Mutating a minibinder against a DUF2218 domain-containing protein

The target is a DUF2218 domain-containing protein, with this sequence: MGMISASNAVRTATGMIRRLKPGYRLELLSFKKDRSVTITRLGPGSLVVAEAGFEHHRWEVGEDEALRLLRDAIDREFPRSHQLRFSVRQDAGAE

The starting minibinder is: SRAMKYAAMFLMEMIRALGPDGVADILANPEEAGLFLQNLQSYVRKKLAQDAGGEGAEEEEEADQ

Here is the predicted structure of the unmutated complex.
Amino acid sequence: MGMISASNAVRTATGMIRRLKPGYRLELLSFKKDRSVTITRLGPGSLVVAEAGFEHHRWEVGEDEALRLLRDAIDREFPRSHQLRFSVRQDAGAE
Amino acid sequence: SRAMKYAAMFLMEMIRALGPDGVADILANPEEAGLFLQNLQSYVRKKLAQDAGGEGAEEEEEADQ
């Protein structure tokens, strides 16, 4: 969708995660798209946080835990990034 | 104009993903609204560059569907 400052990534995601509809995901990618952190809403109080890059993780968690995991994953995957690719999109097939 | 079309597309996608109340809440908060508008501007600039055959079409966002 666009580029955001890496320093604003957590604040941007925090505002959107709590409002994200089921079946939608928020995605952060490195400029080369070789590393990613995503958050997908499954339902009320149920989010999937996924990390792919230097490390690979997937967690199904509540909102507060998702924000904490997001912060850690951003620090791990984007330590030298000044900008990240940002998108919000519907999962295919509505899972 | 094309820019307004892309801005409308961005807003519709955000309304689908966050709901109209969610977008309204974001825009009512100056800090969140600023971040939202930066994302909107980035989206529109990317789409206009893609129309001109620019960098965005070849390097950045490819359909993952």

All structures and outcomes here are computed, not measured, with each effect judged by comparing predicted interfaces.

In step 1, the likely effect of p.Gly19Gln is that modelled binding gets neither stronger nor weaker. Gly19, in a binder loop, only grazes target Lys21. The glutamine rests against target Arg19, and their backbones form a hydrogen bond. The added contacts bring no clear benefit, so the starting design remains the running best.

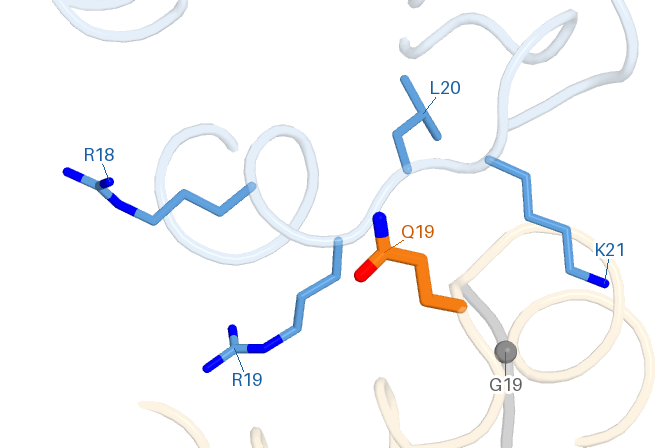
p.Gly19Gln near target Arg19 and Lys21, with the old residue gray, the new one orange and target residues blue. Each close-up shows one of several predicted models, with close polar atoms joined by dashes; only those that persist from model to model count as bonds in the text.

What p.Ser42Asn produces in step 2 is essentially unaltered predicted binding. Ser42, in binder helix 3, hydrogen-bonds to the backbone of target Met3, which asparagine merely brushes. That bond appears dispensable here.

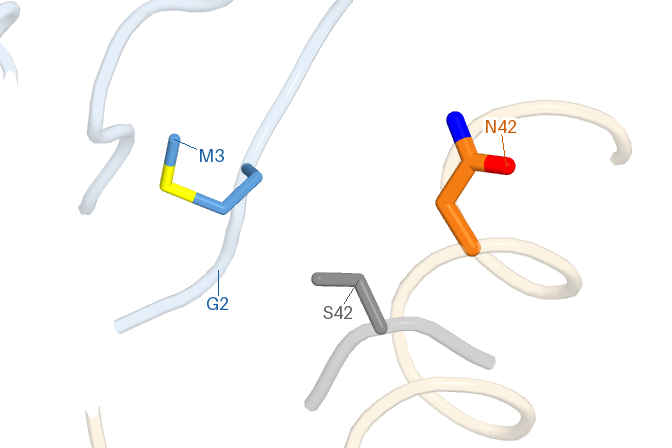
p.Ser42Asn beside target Gly2 and Met3.

The p.Tyr43Gln mutation of step 3 is about neutral for predicted affinity. In binder helix 3, the tyrosine hardly reaches target Met1, whereas glutamine lies against Met1 and Gly2. This closer fit earns no advantage and is not kept.

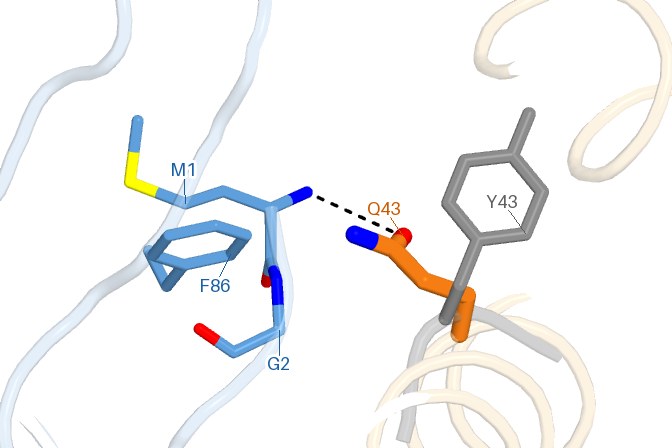
p.Tyr43Gln with target Met1, Gly2 and Phe86.

With p.Glu31Trp in step 4, the binder's predicted hold on the target loosens. Glu31, in binder helix 3, lies against target Arg11 and forms a salt bridge with it. The tryptophan variant cannot be placed on the target with confidence. Perhaps the design at this stage depends on that charge pair, which a neutral ring cannot supply.

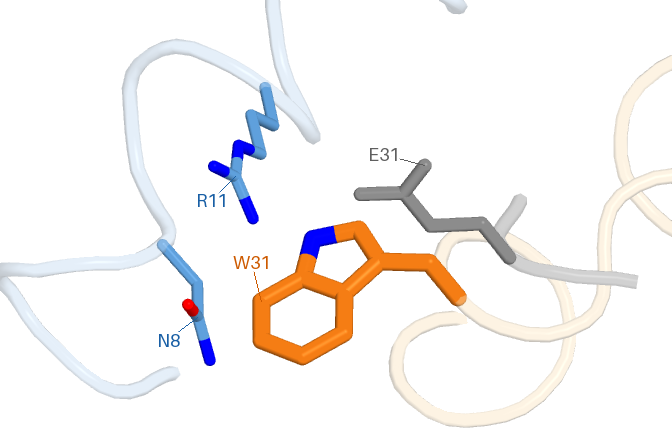
p.Glu31Trp near target Asn8 and Arg11.

I'd call p.Glu62Thr, step 5, neutral for predicted binding. Glu62, in the binder's tail, has no stable partner. Threonine meets target His82, and binder Glu32 gains a salt bridge with target Arg18, but the running best stays as it is.

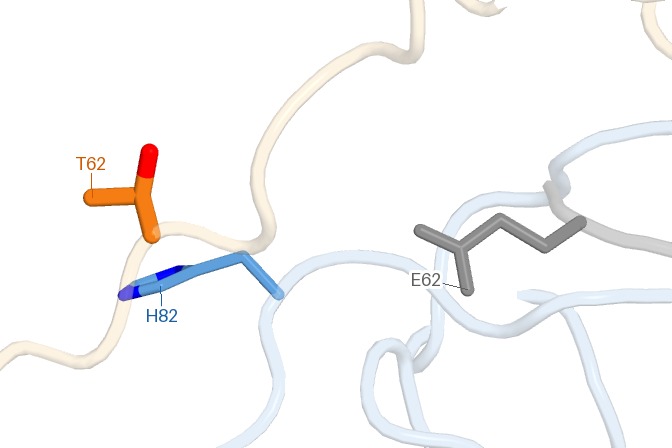
p.Glu62Thr near target His82, with the old binder laid onto the new pose.

In step 6, the effect of p.Leu35Met on predicted binding is negative. Leu35, in binder helix 3, sits against target Asn8 and Arg11, and with methionine no reliable arrangement emerges. Both side chains are hydrophobic, so leucine's branched, less flexible shape may be what matters.

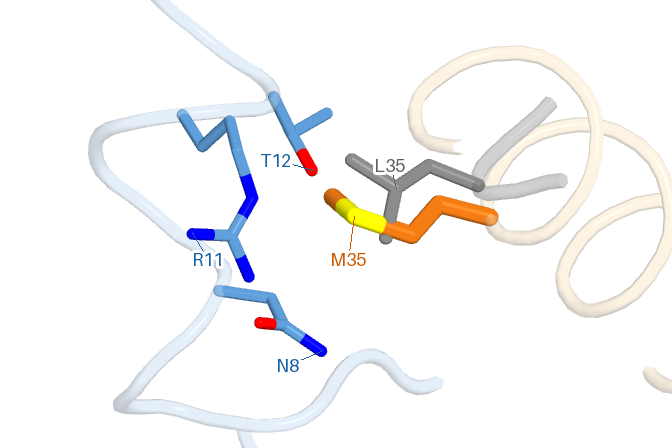
p.Leu35Met with target Asn8, Arg11 and Thr12.

The likely effect of p.Arg16Met, step 7, is that computed binding stays much the same. Arg16, in binder helix 1, leans on target Tyr24, while methionine only skims Tyr24 and Lys21. The positive charge seems to contribute little.

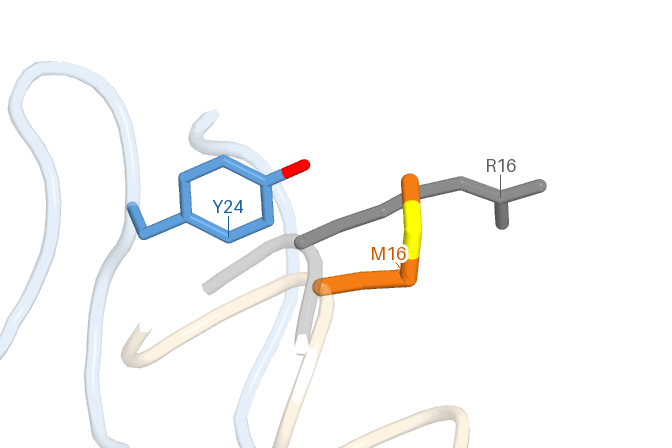
p.Arg16Met beside target Tyr24.

What p.Leu18Lys produces in step 8 is far weaker predicted binding. Leu18, in binder helix 1, nestles among target Met16, Arg19 and Leu20. The lysine variant has no convincing docked position. A plausible reason is that it brings a positive charge into a greasy patch, next to an arginine that would repel it.

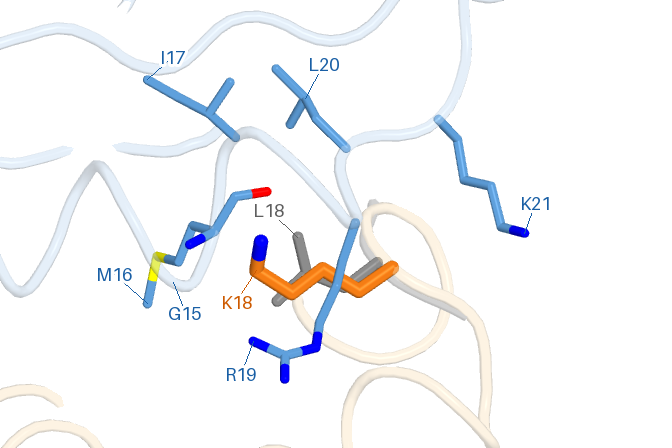
p.Leu18Lys laid onto the earlier pose, near target Met16, Arg19 and Leu20.

The p.Glu31Tyr mutation of step 9 reduces predicted affinity. Tyrosine cannot reproduce the glutamate's salt bridge to target Arg11, and the binder's placement becomes uncertain. Like the tryptophan result, this suggests that the present interface relies on that pairing.

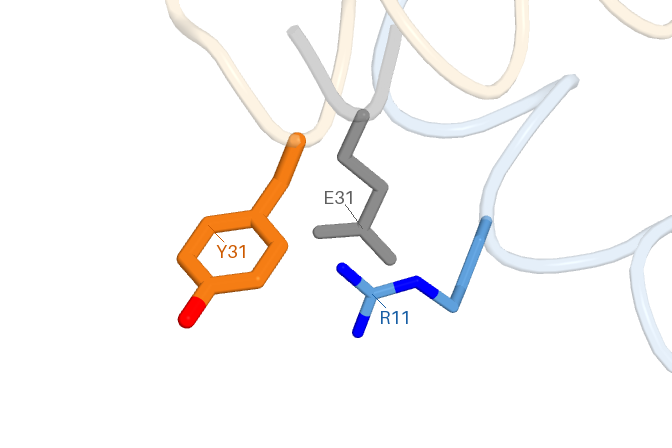
p.Glu31Tyr beside target Arg11.

With p.Gln65Asn in step 10, the modelled hold on the target is practically unchanged. Neither amide makes a lasting target contact from the binder's C-terminus, so shortening the side chain probably has little to disturb.

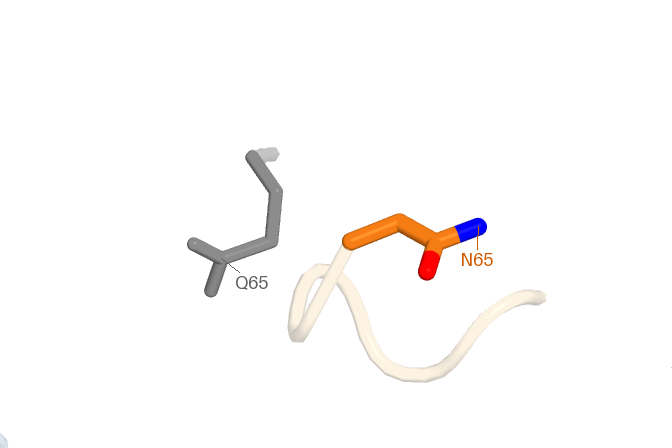
p.Gln65Asn, with the old binder laid onto the new pose and no target residue close enough to draw.

I'd call p.Leu18Phe, step 11, a winner for predicted binding. Phenylalanine keeps the leucine's contacts with target Met16, Arg19 and Leu20 and also reaches Leu26 and Val88 in the target's strands. The larger nonpolar side chain probably fills the space between helix and sheet better, which fits the poor showing of lysine.

The binder also shifts. Its Glu13 now meets and hydrogen-bonds to target Tyr24, and its Asp25 forms a salt bridge with target Arg19. Meanwhile binder Ile26 leaves that arginine, and binder Leu35 leaves target Asn8 and Arg11. This variant becomes the running best.

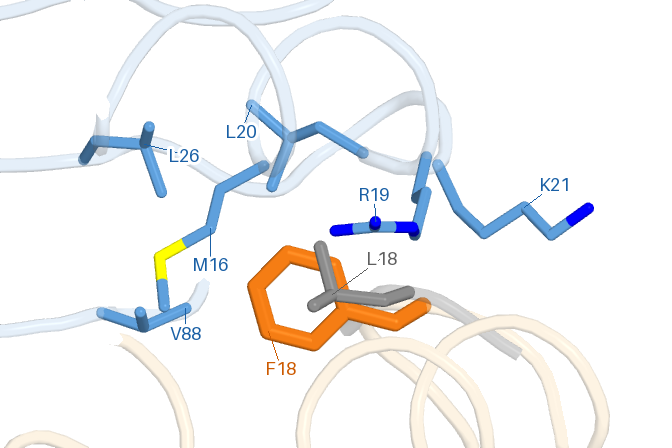
p.Leu18Phe among target Met16, Arg19, Leu20, Leu26 and Val88.

In step 12, the effect of p.Glu13Gln on predicted binding is roughly neutral. In binder helix 1, the glutamate's hydrogen bond and packing with target Tyr24 dwindle to a light touch, and binder Arg16 loses its packing on that ring too. These contacts apparently carry little weight.

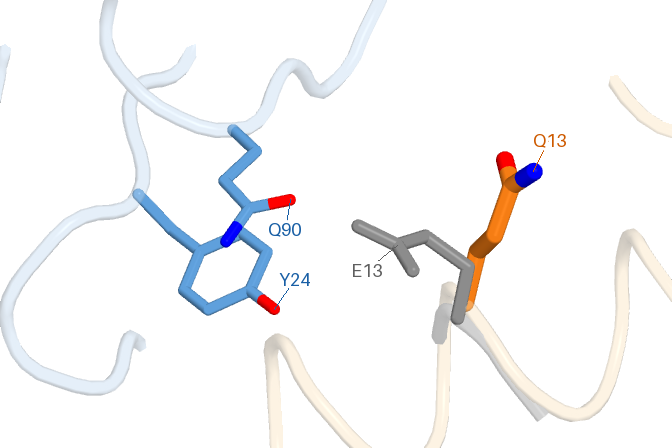
p.Glu13Gln near target Tyr24 and Gln90.

The expected effect of p.Glu62Phe, step 13, is that binding gets neither stronger nor weaker. Neither glutamate nor phenylalanine settles on the target from this tail position. An aromatic ring presumably needs a surface to cover before it can help.

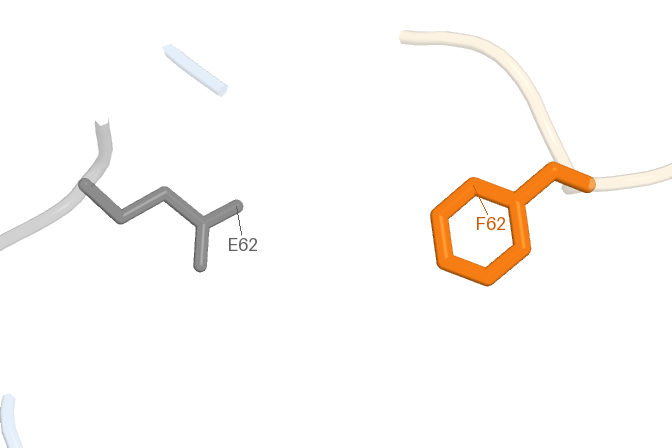
p.Glu62Phe, with the old binder laid onto the new pose and no target residue within drawing range.

What p.Arg16Leu produces in step 14 is much the same predicted binding. Leucine rests on target Tyr24, as the arginine does. Together with the methionine result, this suggests that binder position 16 does not need a charge. Arginine stays in the running best.

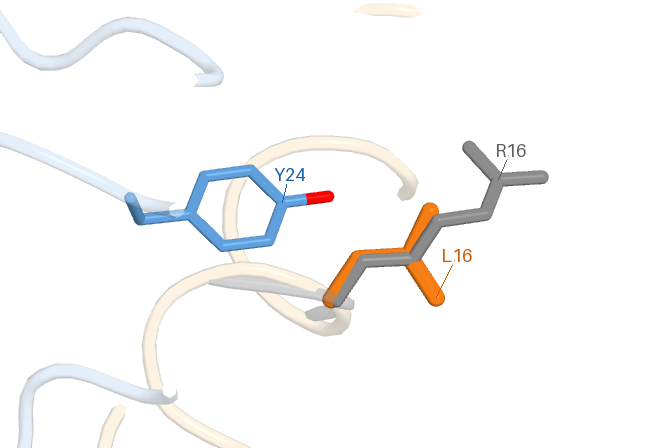
p.Arg16Leu beside target Tyr24.

The p.Asn39Tyr mutation of step 15 enhances predicted affinity. Asn39, in binder helix 3, touches target Met1 and hydrogen-bonds to the backbones of target Gly2 and Phe86. Tyrosine spreads across target Met1, Gly2, Phe86, Ser87 and Val88 and bonds to the Val88 backbone. It likely suits these strands because its ring covers more surface while its hydroxyl can still satisfy a backbone group.

Elsewhere, binder Leu35 gains contact with target Met16, and binder Gln38 with target Met3. Packing is lost between binder Glu13 and target Tyr24, and between binder Ser42 and target Met1. Tyr39 joins Phe18 in the running best.

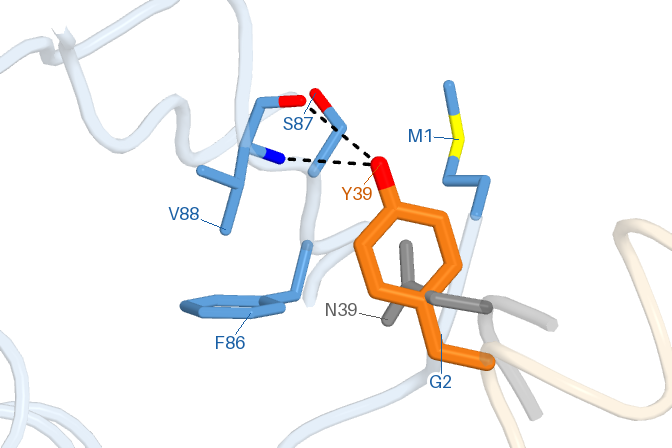
p.Asn39Tyr with target Met1, Gly2, Phe86, Ser87 and Val88.

With p.Glu13Phe in step 16, the binder's predicted hold tightens. The glutamate by now makes only glancing contact with target Tyr24 and Gln90, whereas phenylalanine lies against target Tyr24, Val88 and Arg89. Since removing the charge with glutamine made little difference earlier, the gain probably comes from the ring covering this face of the sheet. Phe13 is carried forward.

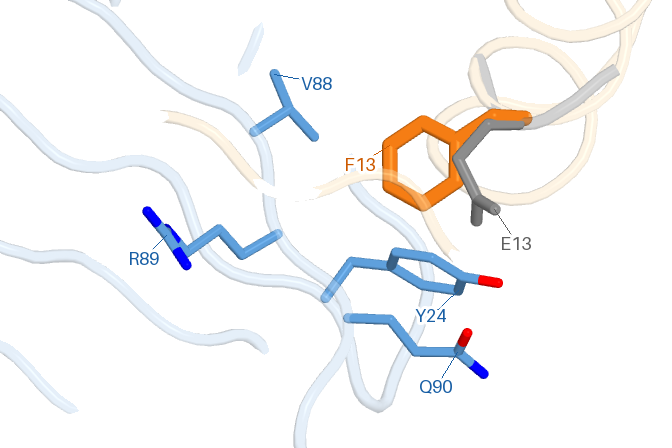
p.Glu13Phe with target Tyr24, Val88, Arg89 and Gln90.

I'd call p.Glu31Trp, tried again in step 17, neutral for predicted binding. The salt bridge with target Arg11 gives way to tryptophan packing against the same arginine. This mutation was harmful in step 4, so its effect depends on the surrounding design. The added aromatic residues may now anchor the binder well enough to spare the charge pair.

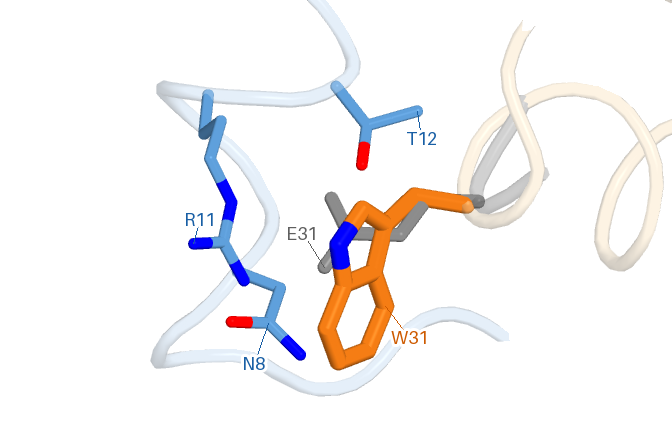
p.Glu31Trp near target Asn8, Arg11 and Thr12.

In step 18, the effect of p.Glu31Asp on predicted binding is about neutral. Aspartate is one carbon shorter but preserves the salt bridge with target Arg11, which may be why little changes. The binder keeps Glu31.

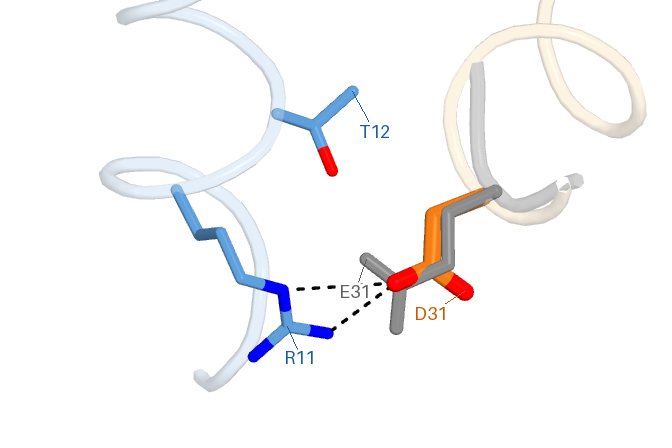
p.Glu31Asp beside target Arg11 and Thr12.

The overall best design carries p.Glu13Phe/p.Leu18Phe/p.Asn39Tyr. It is predicted to bind far better than the start, and its interface is modelled with confidence.

Its sequence is: SRAMKYAAMFLMFMIRAFGPDGVADILANPEEAGLFLQYLQSYVRKKLAQDAGGEGAEEEEEADQ

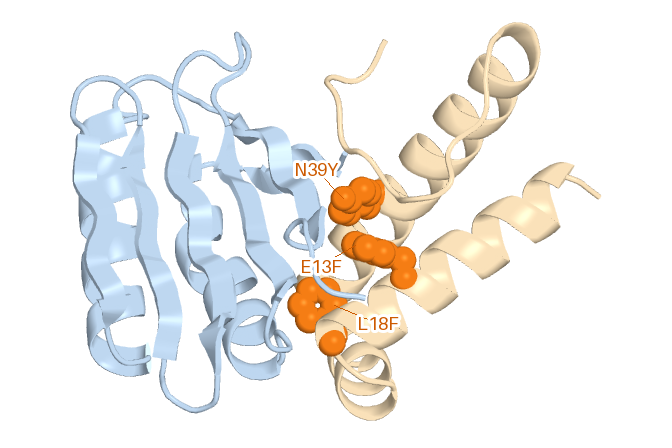
The final complex, with the target pale blue, the binder pale orange and side chains that differ from the start as orange spheres.

The predictions favor a binder that lays aromatic side chains around target Val88. Binder position 18 does best with a large nonpolar ring that reaches from target Met16 and Leu20 to Leu26 and Val88. Binder position 39 favors tyrosine, which combines packing along target Phe86 to Val88 with a backbone hydrogen bond, and binder position 13 favors phenylalanine against target Tyr24, Val88 and Arg89. Around this core, the best design keeps its Leu35 against target Ile4, Met16 and Phe86, and pairs its Asp25 and Glu31 with target Arg19 and Arg11, respectively.

The predictions argue against lysine at binder position 18 and, at least in the starting design, against methionine at 35 or an aromatic replacement for the acid at 31. They show little to gain from the mutations tried at binder positions 16, 19, 42 and 43 or in the tail, even where those add contacts.